User: The target is an acyl-CoA thioesterase from Bacteroidota: MDSITTQTRVIFPCDLNNHETLFGGKALMWMDEVAYITVLRYLNHNAVTIAVNKLNYANPVKAGDIIEISGIVTNVGSVKITVHVEIQREEMETGGKSKAIEADFVFAPIDENHKPVRVPAEKI
The starting design is a 79-residue minibinder: SSDGMTREELAVELRRLIVELREKAGDSAEGVIQIGLAAVDDYERSGDLSPAMRARLKNKYEAHAILVRQANADDDDFQ

Folding the sequences together gives this model.
């Protein structure tokens, strides 16, 4: 069973833009952070995001919502690690939960010179 | 710090570097582009774009395409 990283946030009006859909970009920033922490815990080594795949905006997130952002390692290659990240939305008034956003974040481990480093064989 | 560059001028320059990733790295960079543009918007809006953050963002996006190519070249499953 792969490790899971979870963060919980309350959504404030300052987290949204005028279109509410551009909030998706801020959500991606938070998802990337959770994915990064997931990779750091898995590898104990620095890494950077090189791609975001299968991005799906299933339900909008609104001010006052509680969100739970979770990341889990789903694939480990020789030089790339994939973290699946989901945002679950919880409406404050009802407690109803739904999937709001999901994507696959691909990381490359790097050294001090920003060059790719191979994942140790025991971690694959 | 911007040595003669305003926050607005810096934000324009960073957005340009980020969008150029489409040409250098193709469609696979779109998610990273969206993250970067959101970060610039957030920092520009807050007024919180320190010289260190500017340098970090600039370096990240200037080096991104090279890093992706190096990682893909080393990836047993990609080729």
């Amino acid at each position: 069973m792969d490790s899971i990283t979870t963060q919980t946030r309350v959504i404030f009006p300052c987290d949204l833009n005028n279109h509410e859909t551009l909030f998706g970009g801020k959500a991606l920033m938070w998802m990337d952070e959770v994915a990064y922490i997931t990779v750091l815990r898995y590898l104990n080594h620095n890494a950077v995001t090189i791609a975001v795949n299968k991005l799906n905006y299933a339900n909008p997130v609104k001010a006052g919502d509680i969100i739970e952002i979770s990341g889990i390692v789903t694939n480990v290659g020789s030089v790339k690690i994939t973290v699946h990240v989901e945002i679950q939305r919880e409406e404050m008034e009802t407690g109803g939960k739904s999937k709001a956003i999901e994507a696959d974040f691909v990381f490359a481990p790097i050294d001090e010179n920003h060059k790719p480093v191979r994942v140790p064989a025991e971690k694959i | 710090s911007s040595d003669g560059m305003t926050r607005e001028e810096l934000a324009v320059e960073l957005r340009r570097l980020i969008v150029e990733l489409r040409e250098k790295a193709g469609d696979s960079a779109e998610g990273v582009i969206q993250i970067g543009l959101a970060a610039v918007d957030d920092y520009e809006r807050s007024g919180d774009l320190s010289p260190a953050m500017r340098a970090r963002l600039k370096n990240k996006y200037e080096a991104h395409a090279i890093l992706v190519r190096q990682a893909n070249a080393d990836d047993d499953d990609f080729q």
How does it sit?

Advisor: Every structure and binding outcome here comes from prediction rather than measurement. The binder's helix 2 lays Gln34, Ile35 and Ala38 against the target's Gly25, Leu28, Met29 and Asp32. The binder's Val32, along with His64, Leu67 and Val68 in helix 4, gathers around the target's Ile50. Near the binder's tail, Asp75 and Asp76 form salt bridges with the target's Lys80 and Arg118.

User: Does swapping isoleucine 35 to valine, alanine 39 to phenylalanine and phenylalanine 78 to tyrosine strengthen predicted binding?

Advisor: No, predicted binding gets far weaker, with no reliable placement. Valine shortens a side chain resting on the target's Leu28 and Asp32, while phenylalanine adds bulk beside its Met29. Position 78 only grazes the target's Lys80. No swap can be singled out.

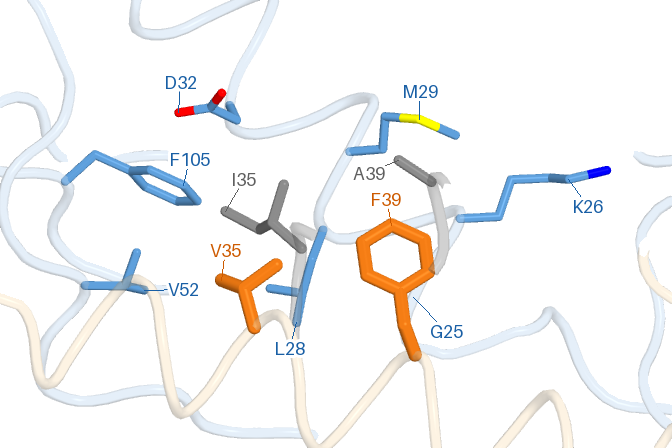
Isoleucine 35 to valine and alanine 39 to phenylalanine near the target's Leu28, Met29 and Asp32, with old side chains gray, new ones orange and target residues blue. Dashes in these pictures mark polar contacts in a single prediction; the text goes by what most predictions agree on, which may be fewer bonds.

User: Is the leucine 67 to glutamine candidate predicted to bind more strongly?

Advisor: No, much more weakly, and its position becomes uncertain. Leu67 nestles against the target's Ile50, Ile110 and Pro116, a greasy patch that probably suits a polar amide poorly.

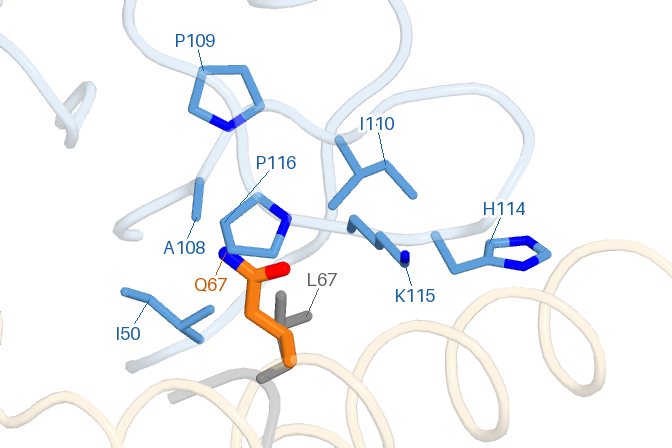
Leucine 67 to glutamine near the target's Ile50, Ile110 and Pro116.

User: Are alanine 39 to methionine, alanine 71 to aspartate and asparagine 72 to tyrosine neutral together?

Advisor: No, they're predicted to be very detrimental, leaving no convincing complex. Methionine adds bulk by the target's Met29, aspartate puts charge near its Ile50 and Pro116, and tyrosine replaces a hydrogen bond partner of its Lys80. Any could contribute.

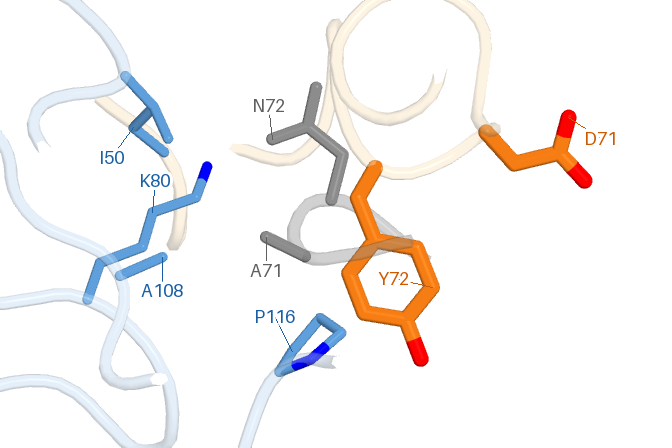
Asparagine 72 to tyrosine and alanine 71 to aspartate near the target's Ile50, Lys80 and Pro116.

User: Does leucine 67 to glutamate help?

Advisor: No, modelled binding falls sharply, without a dependable pose. Like the glutamine result, this suggests that the target's patch around Ile110 prefers a nonpolar partner.

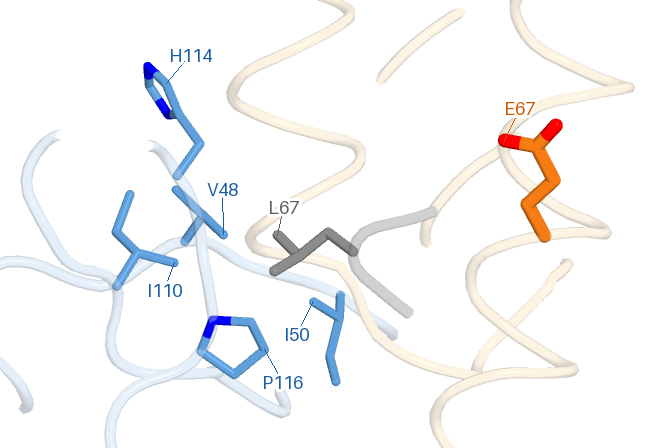
Leucine 67 to glutamate near the target's Ile50, Ile110 and Pro116.

User: Does a candidate with alanine 38 to leucine, glutamine 70 to threonine and asparagine 72 to leucine beat the parent sequence?

Advisor: No, it's predicted to be far weaker and cannot be docked confidently. Leucine may crowd the target's Gly25 and Met29, where Ala38 sits. But the other swaps alter a contact with the target's Pro116 and remove the hydrogen bond to its Lys80, so the cause is unresolved.

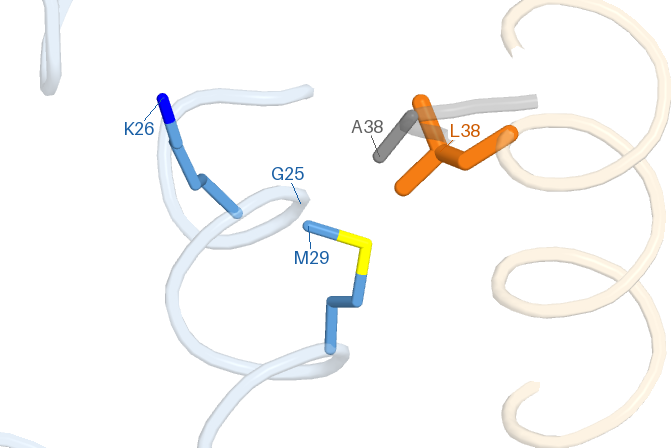
Alanine 38 to leucine near the target's Gly25 and Met29.

User: Is asparagine 59 to aspartate a neutral swap?

Advisor: No, it's predicted to be beneficial, and this becomes the parent sequence. Neither side chain at this helix 3 position holds a steady contact, but the binder shifts. Its Arg56 and Lys60 gain salt bridges to the target's Glu33 and Asp32, and its Glu62 meets the target's His114. Meanwhile Leu67 leaves the target's Ile110 and Pro116, and Val68 leaves its Ile50. The benefit appears indirect.

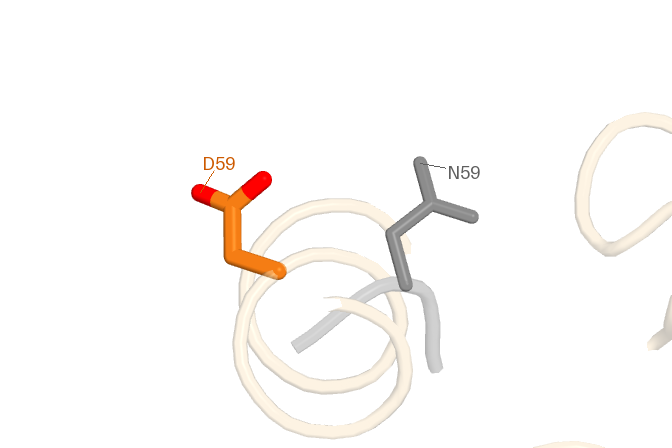
Asparagine 59 to aspartate, with no target residue close enough to draw.

User: Does aspartate 42 to valine strengthen modelled binding?

Advisor: No, it gets much weaker in the prediction. Asp42 only brushes the target's Met29, whereas valine rests on both Lys26 and Met29. However, the binder moves, losing the links to the target's Glu33 and His114. The extra local packing seems a poor trade.

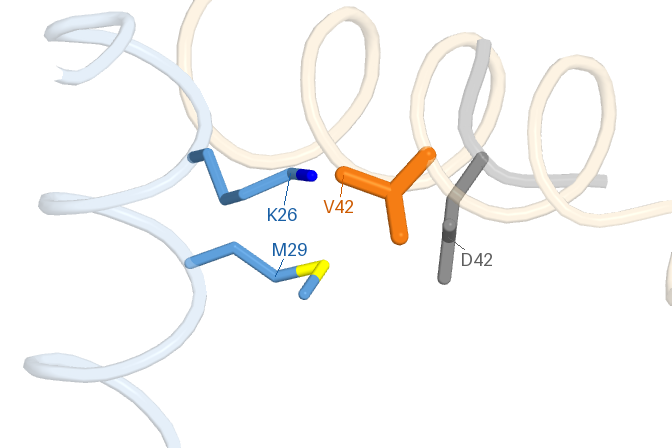
Aspartate 42 to valine near the target's Lys26 and Met29.

User: Is a candidate with isoleucine 35 to alanine, arginine 45 to tryptophan and isoleucine 66 to leucine stronger?

Advisor: No, it's expected to be far weaker, with no trustworthy placement. Alanine removes most of the side chain against the target's Leu28, tryptophan adds bulk near its Phe23, and leucine reshapes a contact with its Val48 and His114. Their effects can't be separated.

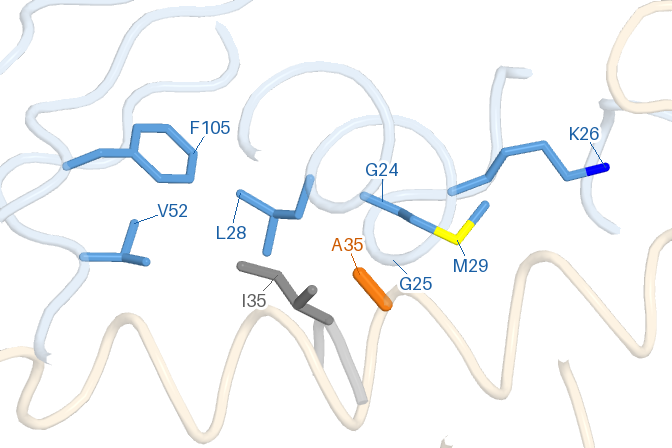
Isoleucine 35 to alanine near the target's Leu28, Met29 and Phe105.

User: Is glycine 31 to lysine neutral?

Advisor: No, it's computed to be highly detrimental, and the pose becomes unreliable. Gly31 lies just within reach of the target's Leu28 and Val52. A long side chain may not fit there as this parent sequence sits.

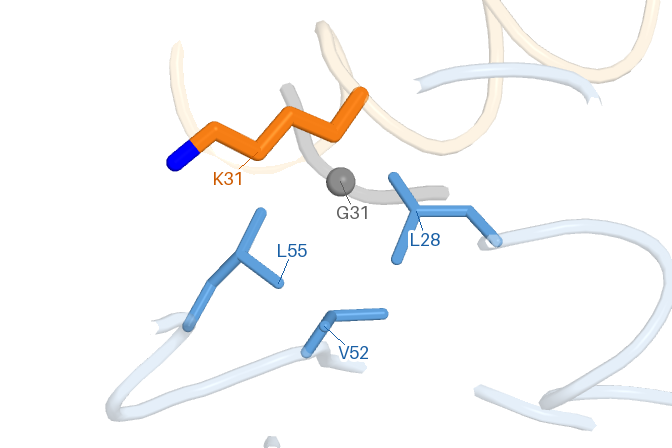
Glycine 31 to lysine near the target's Leu28, Val52 and Leu55.

User: Do alanine 38 to leucine, lysine 60 to leucine and arginine 69 to serine improve things?

Advisor: No, predicted binding gets far weaker, with no settled arrangement. Besides possible crowding at the target's Gly25, this candidate gives up a salt bridge to its Asp32 and a hydrogen bond to its His114 backbone. Leu38 is again suspect, but never appears alone.

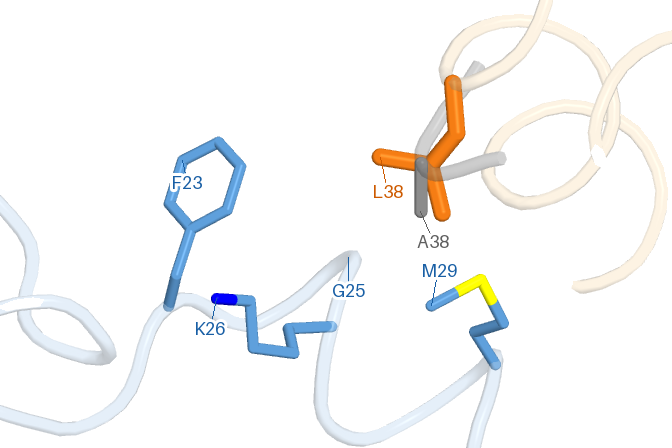
Alanine 38 to leucine near the target's Gly25, Lys26 and Met29.

User: Does the candidate with valine 32 to proline, aspartate 42 to serine and arginine 69 to phenylalanine outdo the parent sequence?

Advisor: No, it's modelled as much weaker. Proline keeps valine's contacts with the target's Thr49, Ile50 and Ala51, though it may strain helix 2. Serine settles against the target's Met29, while phenylalanine loses the hydrogen bond to its His114. The binder shifts and its Arg56 releases the target's Glu33. No swap is isolated.

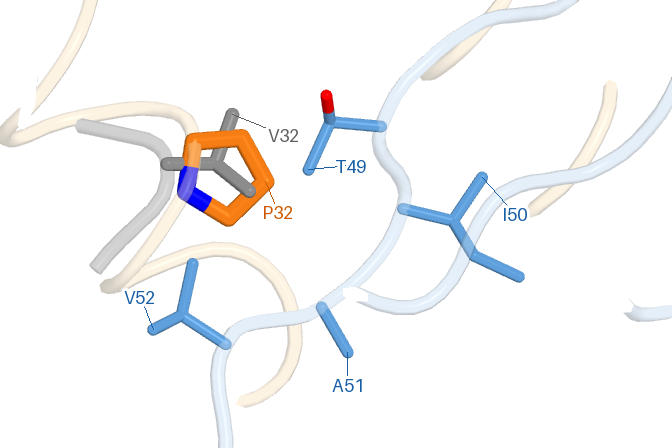
Valine 32 to proline near the target's Thr49, Ile50 and Ala51.

User: Is glycine 31 to tyrosine neutral?

Advisor: No, it's predicted to be very harmful, leaving the binder without a clear position. As with lysine, there may be too little room by the target's Leu28 and Val52 in the current pose.

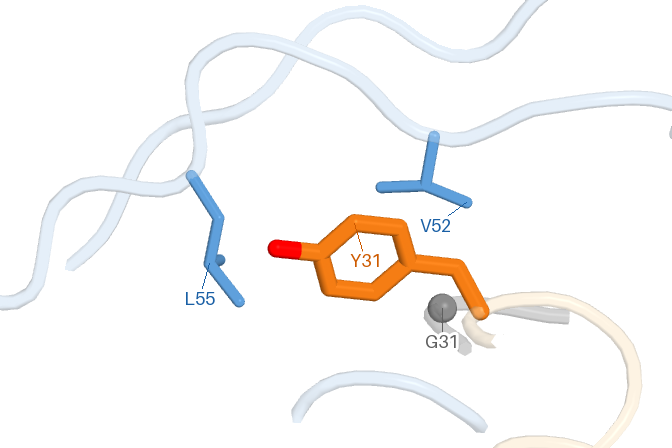
Glycine 31 to tyrosine near the target's Val52 and Leu55.

User: Does leucine 37 to glutamate strengthen predicted binding?

Advisor: No, predicted binding weakens greatly, and no credible pose emerges. Leu37 has no lasting target contact, so the interface doesn't explain this. The charge might disturb the binder's own fold.

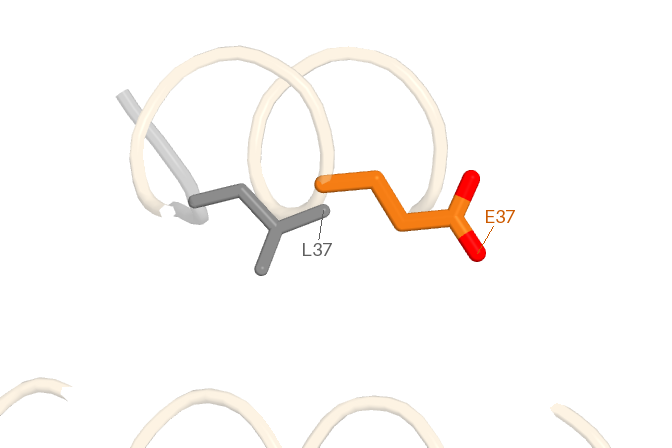
Leucine 37 to glutamate, with no target residue close enough to draw.

User: Is the isoleucine 35 to serine candidate stronger?

Advisor: No, it's predicted to be far weaker, with an uncertain placement. Small, polar serine probably cannot replace isoleucine's packing against the target's Leu28 and Asp32. This lone swap supports what the valine and alanine combinations only suggest: position 35 needs hydrophobic bulk.

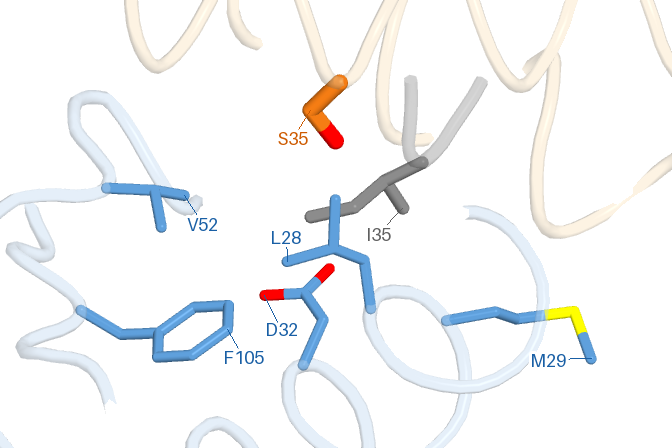
Isoleucine 35 to serine near the target's Leu28, Met29 and Asp32.

User: Are glycine 31 to lysine, lysine 60 to glutamine and alanine 63 to glycine neutral together?

Advisor: No, they're predicted to be beneficial, and all three enter the parent sequence. Lys31 now lies along the target's Val52 and Leu55. Gln60 trades the salt bridge with the target's Asp32 for a hydrogen bond to its Thr49 backbone, and Gly63 gives up contact with its Val48. As the binder shifts, Arg56 switches from the target's Glu33 to Asp32 and rests on its Tyr36, while Asp59 hydrogen-bonds to its Asn46. Since Lys31 alone fares badly, its companions may allow a pose that accommodates it.

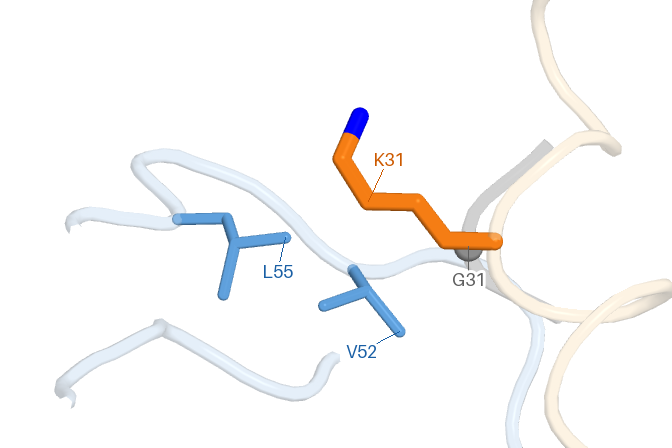
Glycine 31 to lysine near the target's Val52 and Leu55.

User: Does serine 46 to threonine help?

Advisor: No, computed binding stays about the same, so Ser46 remains. Neither side chain steadily touches the target. The binder's His64 gains a hydrogen bond to the target's Thr49 backbone, without evident benefit.

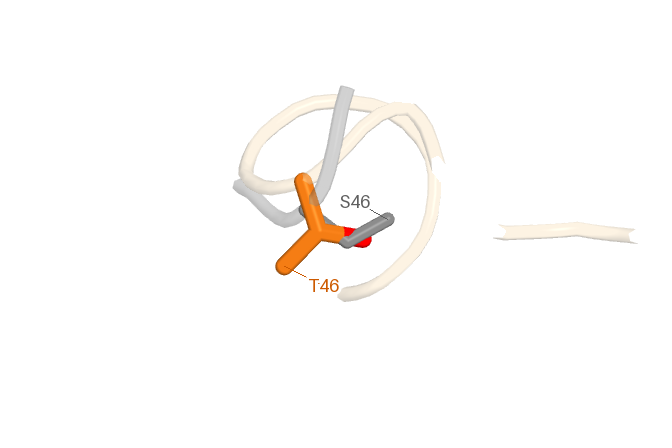
Serine 46 to threonine, with no target residue close enough to draw.

User: Is the arginine 56 to lysine candidate stronger?

Advisor: No, it's expected to be far weaker, with no reliable complex. Arg56 pairs with the target's Asp32 and leans on its Tyr36. Lysine keeps the charge but lacks the flat guanidinium group, which probably serves both contacts.

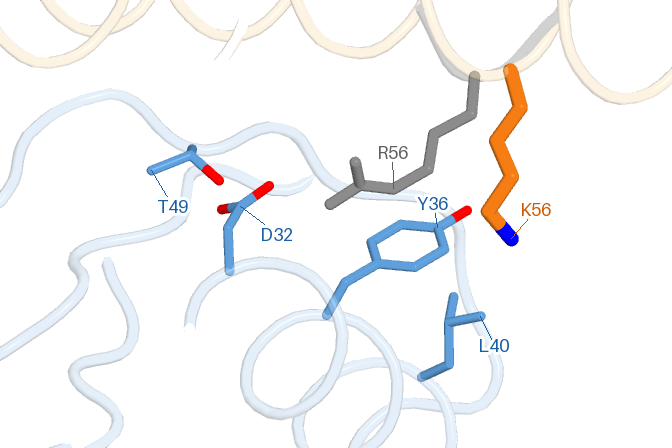
Arginine 56 to lysine near the target's Asp32 and Tyr36.

User: Which design comes out best?

Advisor: The one carrying Lys31, Asp59, Gln60 and Gly63, which has a confidently modelled interface and is predicted to bind far better than the start: SSDGMTREELAVELRRLIVELREKAGDSAEKVIQIGLAAVDDYERSGDLSPAMRARLKDQYEGHAILVRQANADDDDFQ

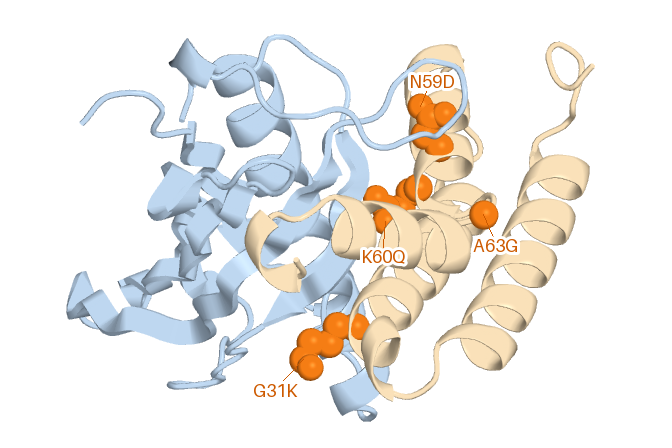
The final complex, with the target pale blue, the binder pale orange and side chains that differ from the start as orange spheres.

User: What does this target want from a binder?

Advisor: The predictions favor hydrophobic anchors: Ile35 against the target's Leu28, and Leu67 against its Val48, Ile110 and Pro116. In helix 3, they favor Arg56 at the target's Asp32 and Tyr36, with Asp59 and Gln60 hydrogen-bonding to its Asn46 and Thr49. The binder's acidic tail pairs with the target's Lys80 and Arg118, though no swap tests those salt bridges.

They disfavor a small polar residue at binder position 35, polar ones at 67, lysine at 56, valine at 42 and glutamate at 37. Keeping alanines at 38, 39 and 71 looks prudent, although that evidence comes only from combinations. A large side chain at 31 is favored only as lysine accompanied by Gln60 and Gly63.